# A nanobody interface on a Geomicrobium acetyltransferase

The surface this nanobody covers, on a GNAT family acetyltransferase from Geomicrobium sp. JCM 19055, consists of several strands flanked by helices and loops, with hydrophobic side chains lying among charged ones. All structures and binding outcomes here are predictions, and none has been tested by experiment.

Target sequence: MDANDQLIGFIYGYTSKPGQADHEQFKTTLNKDLYDQWLHHCFVITGIVIHPTIRRKKIVRYLIEHITNVVRHKTAILTLELSNKKDRNLYKQLGWDLICDHHYPSSIIKPFVIMGKQLQSTPQLTSQA

Starting nanobody: QVQLQESGGGLVQPGGSLRLSCAASGRALSLYNASWFRQAPGKEREFVAVAAARGGRTFYADSVQGRFTVSRDDAKNTVYLQMNSLKPEDTAVYYCAIEPPLLYDDDDRYWGQGTQVTVSA

The two are predicted to dock like this:
Amino acid sequence: MDANDQLIGFIYGYTSKPGQADHEQFKTTLNKDLYDQWLHHCFVITGIVIHPTIRRKKIVRYLIEHITNVVRHKTAILTLELSNKKDRNLYKQLGWDLICDHHYPSSIIKPFVIMGKQLQSTPQLTSQA
Amino acid sequence: QVQLQESGGGLVQPGGSLRLSCAASGRALSLYNASWFRQAPGKEREFVAVAAARGGRTFYADSVQGRFTVSRDDAKNTVYLQMNSLKPEDTAVYYCAIEPPLLYDDDDRYWGQGTQVTVSA
Repeated sequence: MDANDQLIGFIYGYTSKPGQADHEQFKTTLNKDLYDQWLHHCFVITGIVIHPTIRRKKIVRYLIEHITNVVRHKTAILTLELSNKKDRNLYKQLGWDLICDHHYPSSIIKPFVIMGKQLQSTPQLTSQA
Repeated sequence: QVQLQESGGGLVQPGGSLRLSCAASGRALSLYNASWFRQAPGKEREFVAVAAARGGRTFYADSVQGRFTVSRDDAKNTVYLQMNSLKPEDTAVYYCAIEPPLLYDDDDRYWGQGTQVTVSA
């Protein structure tokens, strides 16, 4: 939620843990160094739902920045289609790094990118917004 | 290559019900947010409902909350809109749309051709 409009959208995700189907797919895609760097204490952002009559780019930025500031994970990752160069660049402008460009989620024949962000280490005090 | 086909529209009396279907091809619906929009004559297209990819969350416009229910059957690659307690102001062409769940810009949203719903006495 933002301060301007009630219930204009939400963002959702989960803690990545060994044994989850998606975690094992990430482990298969990434080499050992990247897996160790990104998937040990990782929050996976799964999706965003936004009311379409509202300025989407500003809402996406707000929701992404909000969740990365409140979760306590060391890293966050998300995936999107490799072919979507515009959105990849927009996430890059938000500080997300390209980790991999050859991820193939279950039942999908088109490649996805995995993008990640190293989250601020917060010593159990507060996340700065 | 992405095709969305709506069906189930028609003429109905006030207080009646209709169920719309949207069959997707060319993409696995399970990876997309699936949504319904509508456009009445002379008005802008407006959001009605969305069934989020993964997680099962739904979201509705205030004007339809409590009367409409969106659902999805990913095995059939189909999304549905159950419309109850229909009112004349619900008269519109209803469009199905899908988009990637982390869509930043609107460019990758795909639209169906629409199905007419008419609510009149």

Residues are numbered sequentially along each chain, not by an antibody scheme. Each mutant is made from, and compared with, the best design so far, called the parent.

## CDR2 and neighbouring contacts

The first mutant combines Leu31 to Asp in CDR1, Ala52 to Leu and Arg54 to Val in CDR2, and Leu103 to Phe in CDR3. Computed against the parent, it is strongly negative for binding. In the parent, these positions respectively touch target Ile108, Tyr12, Asp22 and Arg56. Placing a charge beside Ile108 and removing the salt bridge to Asp22 may both be costly, but the mutant has no reliable pose to show this.

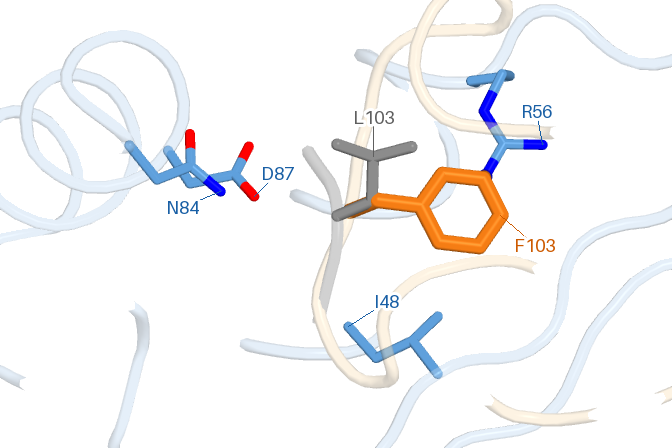
Leu103 to Phe with target Ile48, Arg56 and Asp87; in close-ups, old side chains are gray, new ones orange and target residues blue. Dashes in these pictures mark polar contacts in a single prediction; the text follows the consensus of the predictions, so the two can differ.

Arg54 to Val with Arg57 to Ile, both in CDR2, leaves the nanobody a weaker predicted binder. Binder Arg57 has no steady partner in the parent, whereas Arg54 pairs with target Asp22. Valine cannot make that salt bridge, a plausible cause, although the mutant's placement is uncertain.

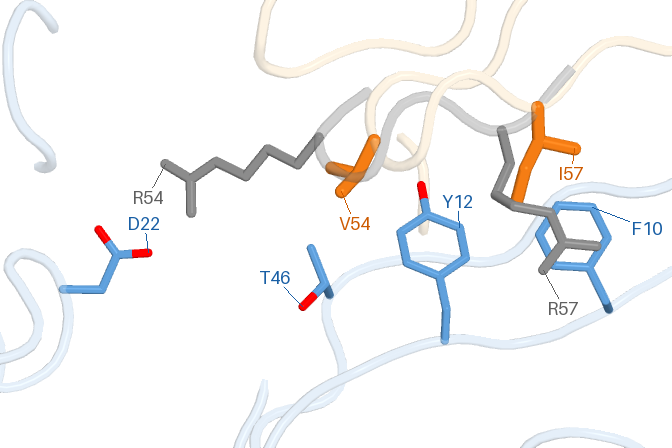
Arg54 to Val and Arg57 to Ile with target Phe10, Tyr12 and Asp22.

## The tip of CDR3

The mutant carrying Leu102 to Thr and Tyr104 to Leu is predicted to engage the target less strongly than the parent. Binder Leu102 normally rests on target Gly47, Ile48 and Leu78, while Tyr104 lies against helix residues including Val60, Leu90 and Tyr91. No dependable complex emerges, but the shorter, polar threonine may suit its hydrophobic surroundings poorly.

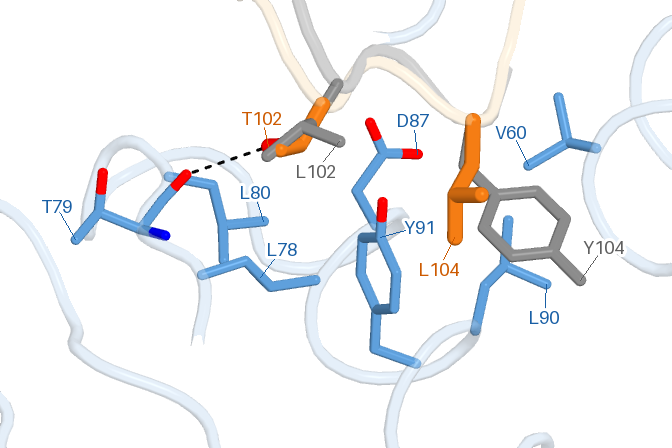
Leu102 to Thr and Tyr104 to Leu with target Val60, Leu78 and Tyr91.

With Leu102 to Gly and Asp108 to Glu, affinity is expected to fall sharply. Glycine removes the side chain that packs on the target's strands, and glutamate retains a negative charge that in the parent sits near target Asp87. Lost packing is the likelier cause, though the pose is unresolved.

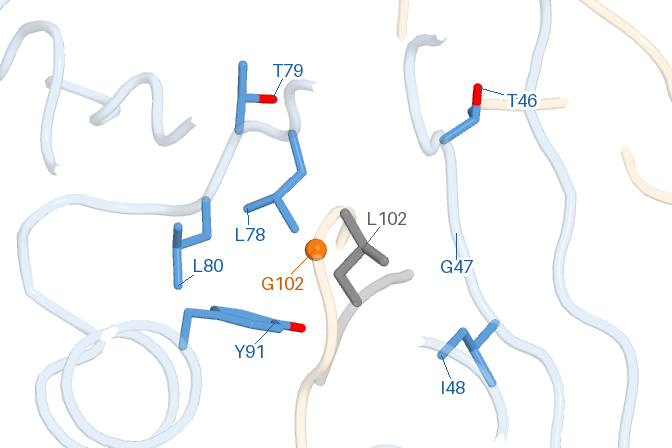
Leu102 to Gly with target Gly47, Ile48 and Leu78.

## CDR1 and the periphery

If Ala28 to Phe, Leu31 to Tyr, Phe59 to Val and Asp108 to Gly are made together, predicted binding is greatly improved. In CDR1, Tyr31 keeps the contact with target Ile108 and adds Phe112, while Phe28 grazes Ser107 instead of Ile108. Val59 in CDR2 trades a glancing contact with target Val49 for packing on Phe10. Gly108 removes the like charge near target Asp87. Broader hydrophobic contact and less repulsion could both contribute. This mutant becomes the parent.

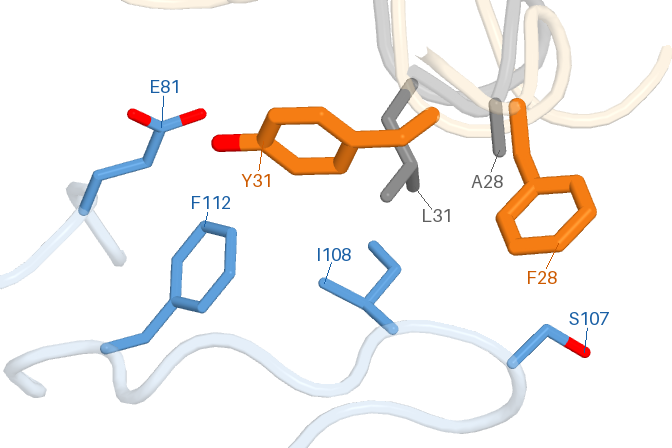
Ala28 to Phe and Leu31 to Tyr with target Ser107, Ile108 and Phe112.

## CDR3 between strands and helices

The next mutant carries Tyr31 to Val, Leu102 to Met, Tyr104 to Trp and Asp107 to Gln. The computed verdict is a severely impaired binder. Val31 still touches target Ile108 and Phe112, Met102 exchanges Leu80 for Ile45, and Trp104 adds Arg61 and a hydrogen bond to Tyr91. However, Gln107 gives up the parent's salt bridge to target Lys86, and binder Leu103 and Asp105 lose packing on target Arg56 and Lys86. The bulkier tip may displace its neighbours, but the contacts do not fully explain so large a decline.

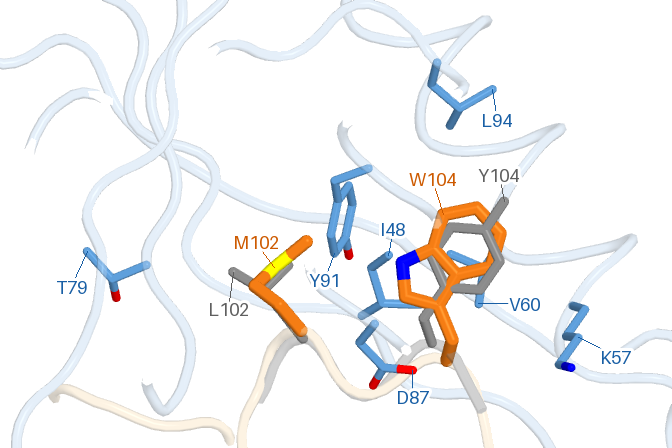
Leu102 to Met and Tyr104 to Trp with target Ile48, Val60 and Tyr91.

Tyr104 to Arg with Asp105 to Ile is computed to be strongly negative for binding. The first substitution puts a charge where the ring meets target Val60, Leu90 and Leu94, close to positive Lys57. The second removes salt bridges to target Lys57 and Lys86. Without a trustworthy pose, their effects remain conjectural.

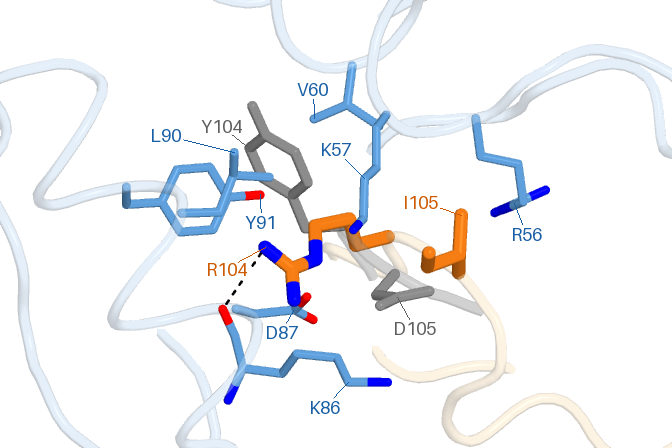
Tyr104 to Arg and Asp105 to Ile with target Lys57, Val60 and Lys86.

Arg27 to Pro, Leu102 to Val, Tyr104 to Arg and Asp107 to Ser leave the nanobody a much weaker predicted binder. Proline removes a like charge near target Lys110, while serine forfeits the pairing with Lys86. The mutant cannot be placed with confidence, but shortening one hydrophobic tip residue and charging another plausibly outweighs any relief.

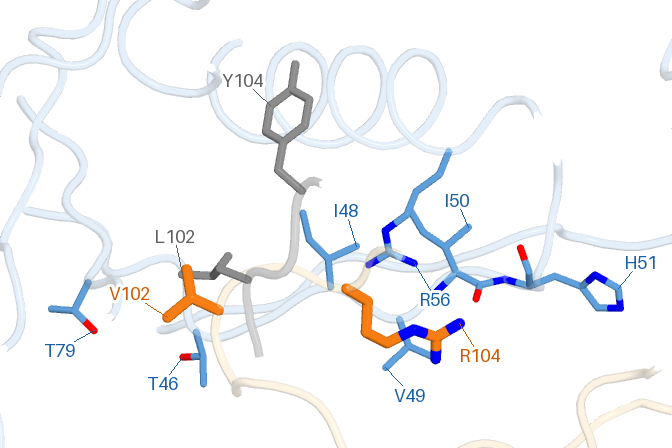
Leu102 to Val and Tyr104 to Arg, laid onto the earlier design's pose, with target Thr46, Ile48 and Arg56.

The mutant with Phe28 to Tyr, Ala52 to Tyr, Leu103 to Glu and Asp105 to Trp is predicted to engage the target far less strongly. In the parent, Phe28 only brushes target Ser107, Ala52 packs on Tyr12, Leu103 on Arg56, and Asp105 between Lys57 and Lys86. Large rings at binder positions 52 and 105 may crowd these sites, though no clear pose confirms it.

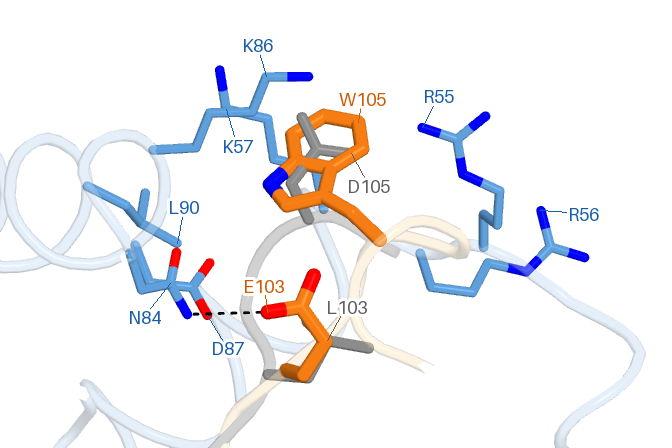
Leu103 to Glu and Asp105 to Trp with target Arg56, Lys57 and Lys86.

With Tyr31 to Phe, Val50 to Thr, Leu102 to Lys and Tyr104 to His, affinity is expected to drop steeply. Phe31 retains an aromatic ring, but the other substitutions add polarity at hydrophobic contacts, including that of binder Val50 with target Phe10 and Val49. Burying lysine near target Leu78 and Leu80 seems particularly unfavorable, although the pose is indeterminate.

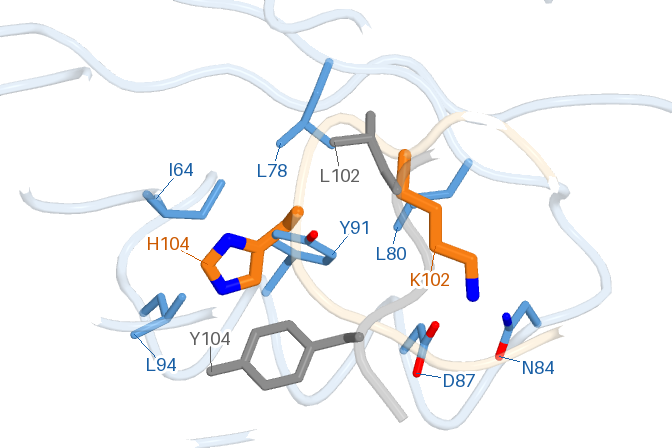
Leu102 to Lys and Tyr104 to His, laid onto the earlier design's pose, with target Leu78, Leu80 and Tyr91.

If Pro101 to Ser and Asp105 to Arg are introduced, modelled binding is greatly improved. Ser101 preserves the backbone hydrogen bond with target Ile48 and adds a bond to the backbone of Thr46, which proline's side chain cannot make. Arg105 abandons the salt bridges to target Lys57 and Lys86, pairing instead with Asp87 and hydrogen bonding to Asn84. Binder Asp107 also loses its bridge to Lys86, while binder Tyr31, Tyr32 and Asp106 gain packing on target Pro105, Glu81 and Arg55. The new polar network may seat the loop better. Both substitutions pass into the parent.

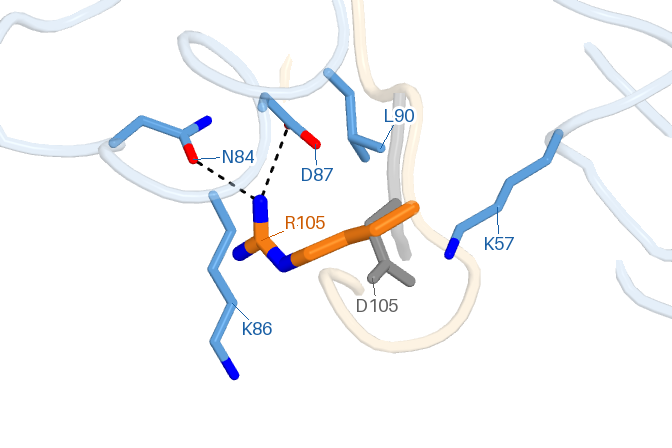
Asp105 to Arg with target Asn84, Lys86 and Asp87.

## The rim and centre of the interface

For Phe28 to Gln with Glu99 to Tyr, the computed verdict is a markedly impaired binder. In this parent, Phe28 packs on target Ile108, Ile109 and Lys110, of which glutamine keeps only Ile108. Tyr99 in CDR3 touches target Arg56 but cannot reproduce the glutamate's salt bridge. Packing also disappears at target Glu81, Leu80 and Arg55, suggesting a wider loosening.

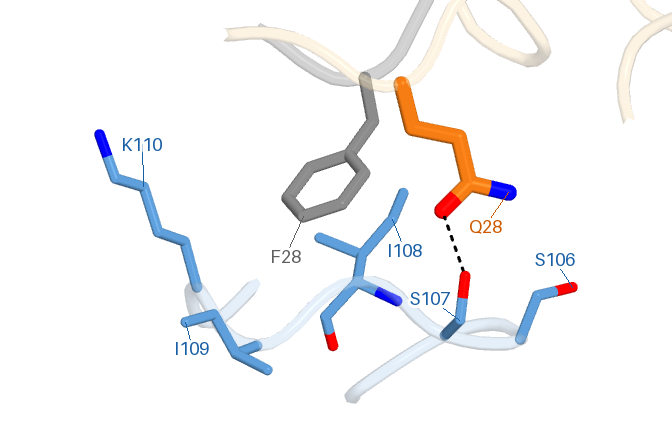
Phe28 to Gln with target Ile108, Ile109 and Lys110.

Tyr104 to Leu with Arg109 to Met is computed to be essentially flat for binding. Leu104 retains target Val60, Leu90 and Tyr91 and the backbone bond to Asp87, but loses Lys57 and Leu94. Met109 removes a like charge near target Arg56, which may offset the reduced packing. The result suggests that Leu102 to Thr drove the earlier decline involving Leu104, although the backgrounds differ. The parent is retained.

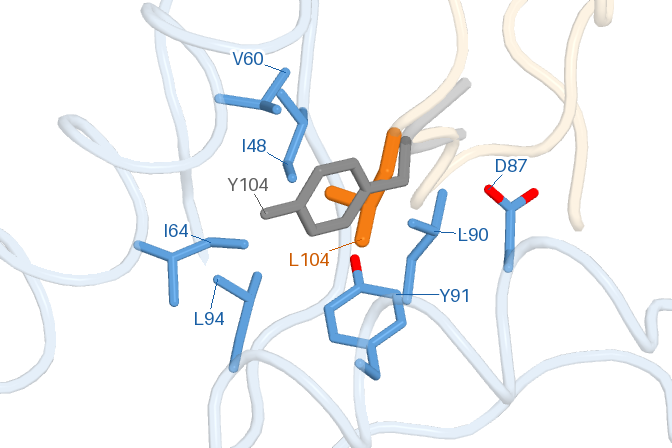
Tyr104 to Leu with target Val60, Leu90 and Tyr91.

Arg57 to Lys with Leu102 to Phe leaves the nanobody a far weaker predicted binder. Binder Arg57 packs on target Phe10 in this parent, and lysine keeps its charge but lacks its flat guanidinium group. Phenylalanine may be too bulky for the space among target Ile48, Leu78 and Tyr91, though no reliable pose is available.

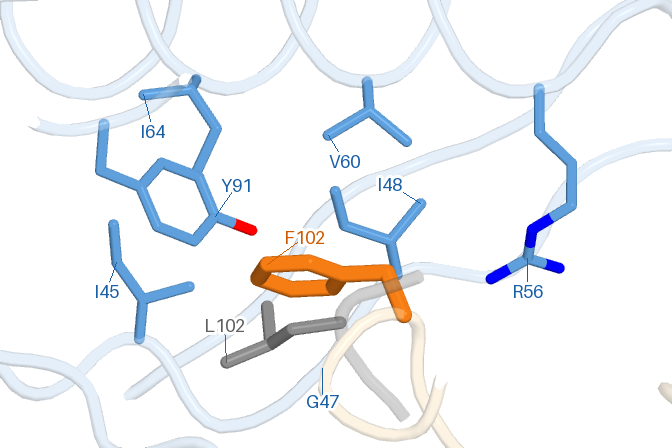
Leu102 to Phe with target Gly47, Ile48 and Tyr91.

The mutant combining Tyr32 to His, Asn33 to Phe, Arg54 to Asp and Tyr104 to Trp is predicted to engage the target much less strongly. The CDR1 substitutions replace side chains that hydrogen bond to target Glu81 and the Ile48 backbone. Asp54 would repel its former partner, target Asp22, and Trp104 enlarges the tip. The placement is too uncertain to separate these effects.

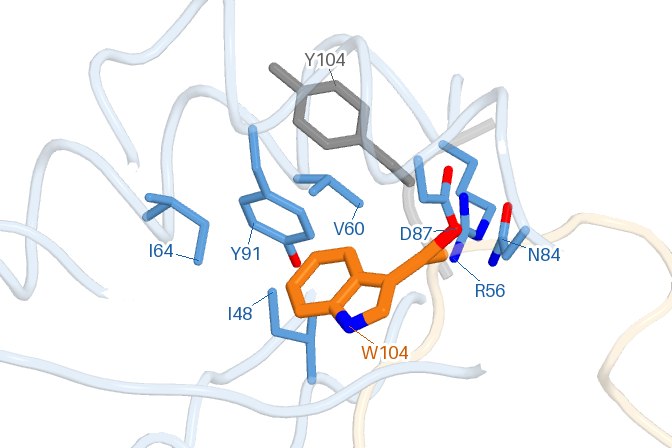
Tyr104 to Trp with target Val60, Asp87 and Tyr91.

## The complete interface

The best design carries Ala28 to Phe, Leu31 to Tyr, Phe59 to Val, Pro101 to Ser, Asp105 to Arg and Asp108 to Gly. It is predicted to bind far better than the starting nanobody, with a confidently modelled interface.

Final nanobody: QVQLQESGGGLVQPGGSLRLSCAASGRFLSYYNASWFRQAPGKEREFVAVAAARGGRTVYADSVQGRFTVSRDDAKNTVYLQMNSLKPEDTAVYYCAIEPSLLYRDDGRYWGQGTQVTVSA

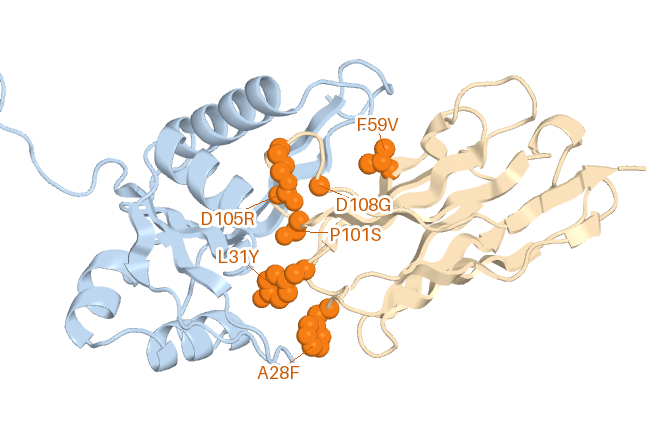
The final complex, with the target pale blue, the binder pale orange and side chains that differ from the start as orange spheres.

Since substitutions always came in groups, individual preferences are inferred. The predictions favor a hydrophobic CDR3 tip. Binder Leu102 fits against target Ile48, Leu78 and Leu80, and every mutant replacing it fares worse. Position 104 suits tyrosine against target Val60, Leu90 and Tyr91, with leucine tolerated in one background.

Around this core, the predictions favor binder Ser101 and Asn33 bonding to the target's strand backbone, and binder Arg54, Glu99 and Arg105 pairing with target Asp22, Arg56 and Asp87, respectively. They also favor aromatics at binder positions 28 and 31 over the target's Ile108 region, valine at 59 against Phe10, and no acid at 108. They disfavor charged or oversized residues at 102 and 104, bulk at 52, and loss of the salt bridges from 54 and 99.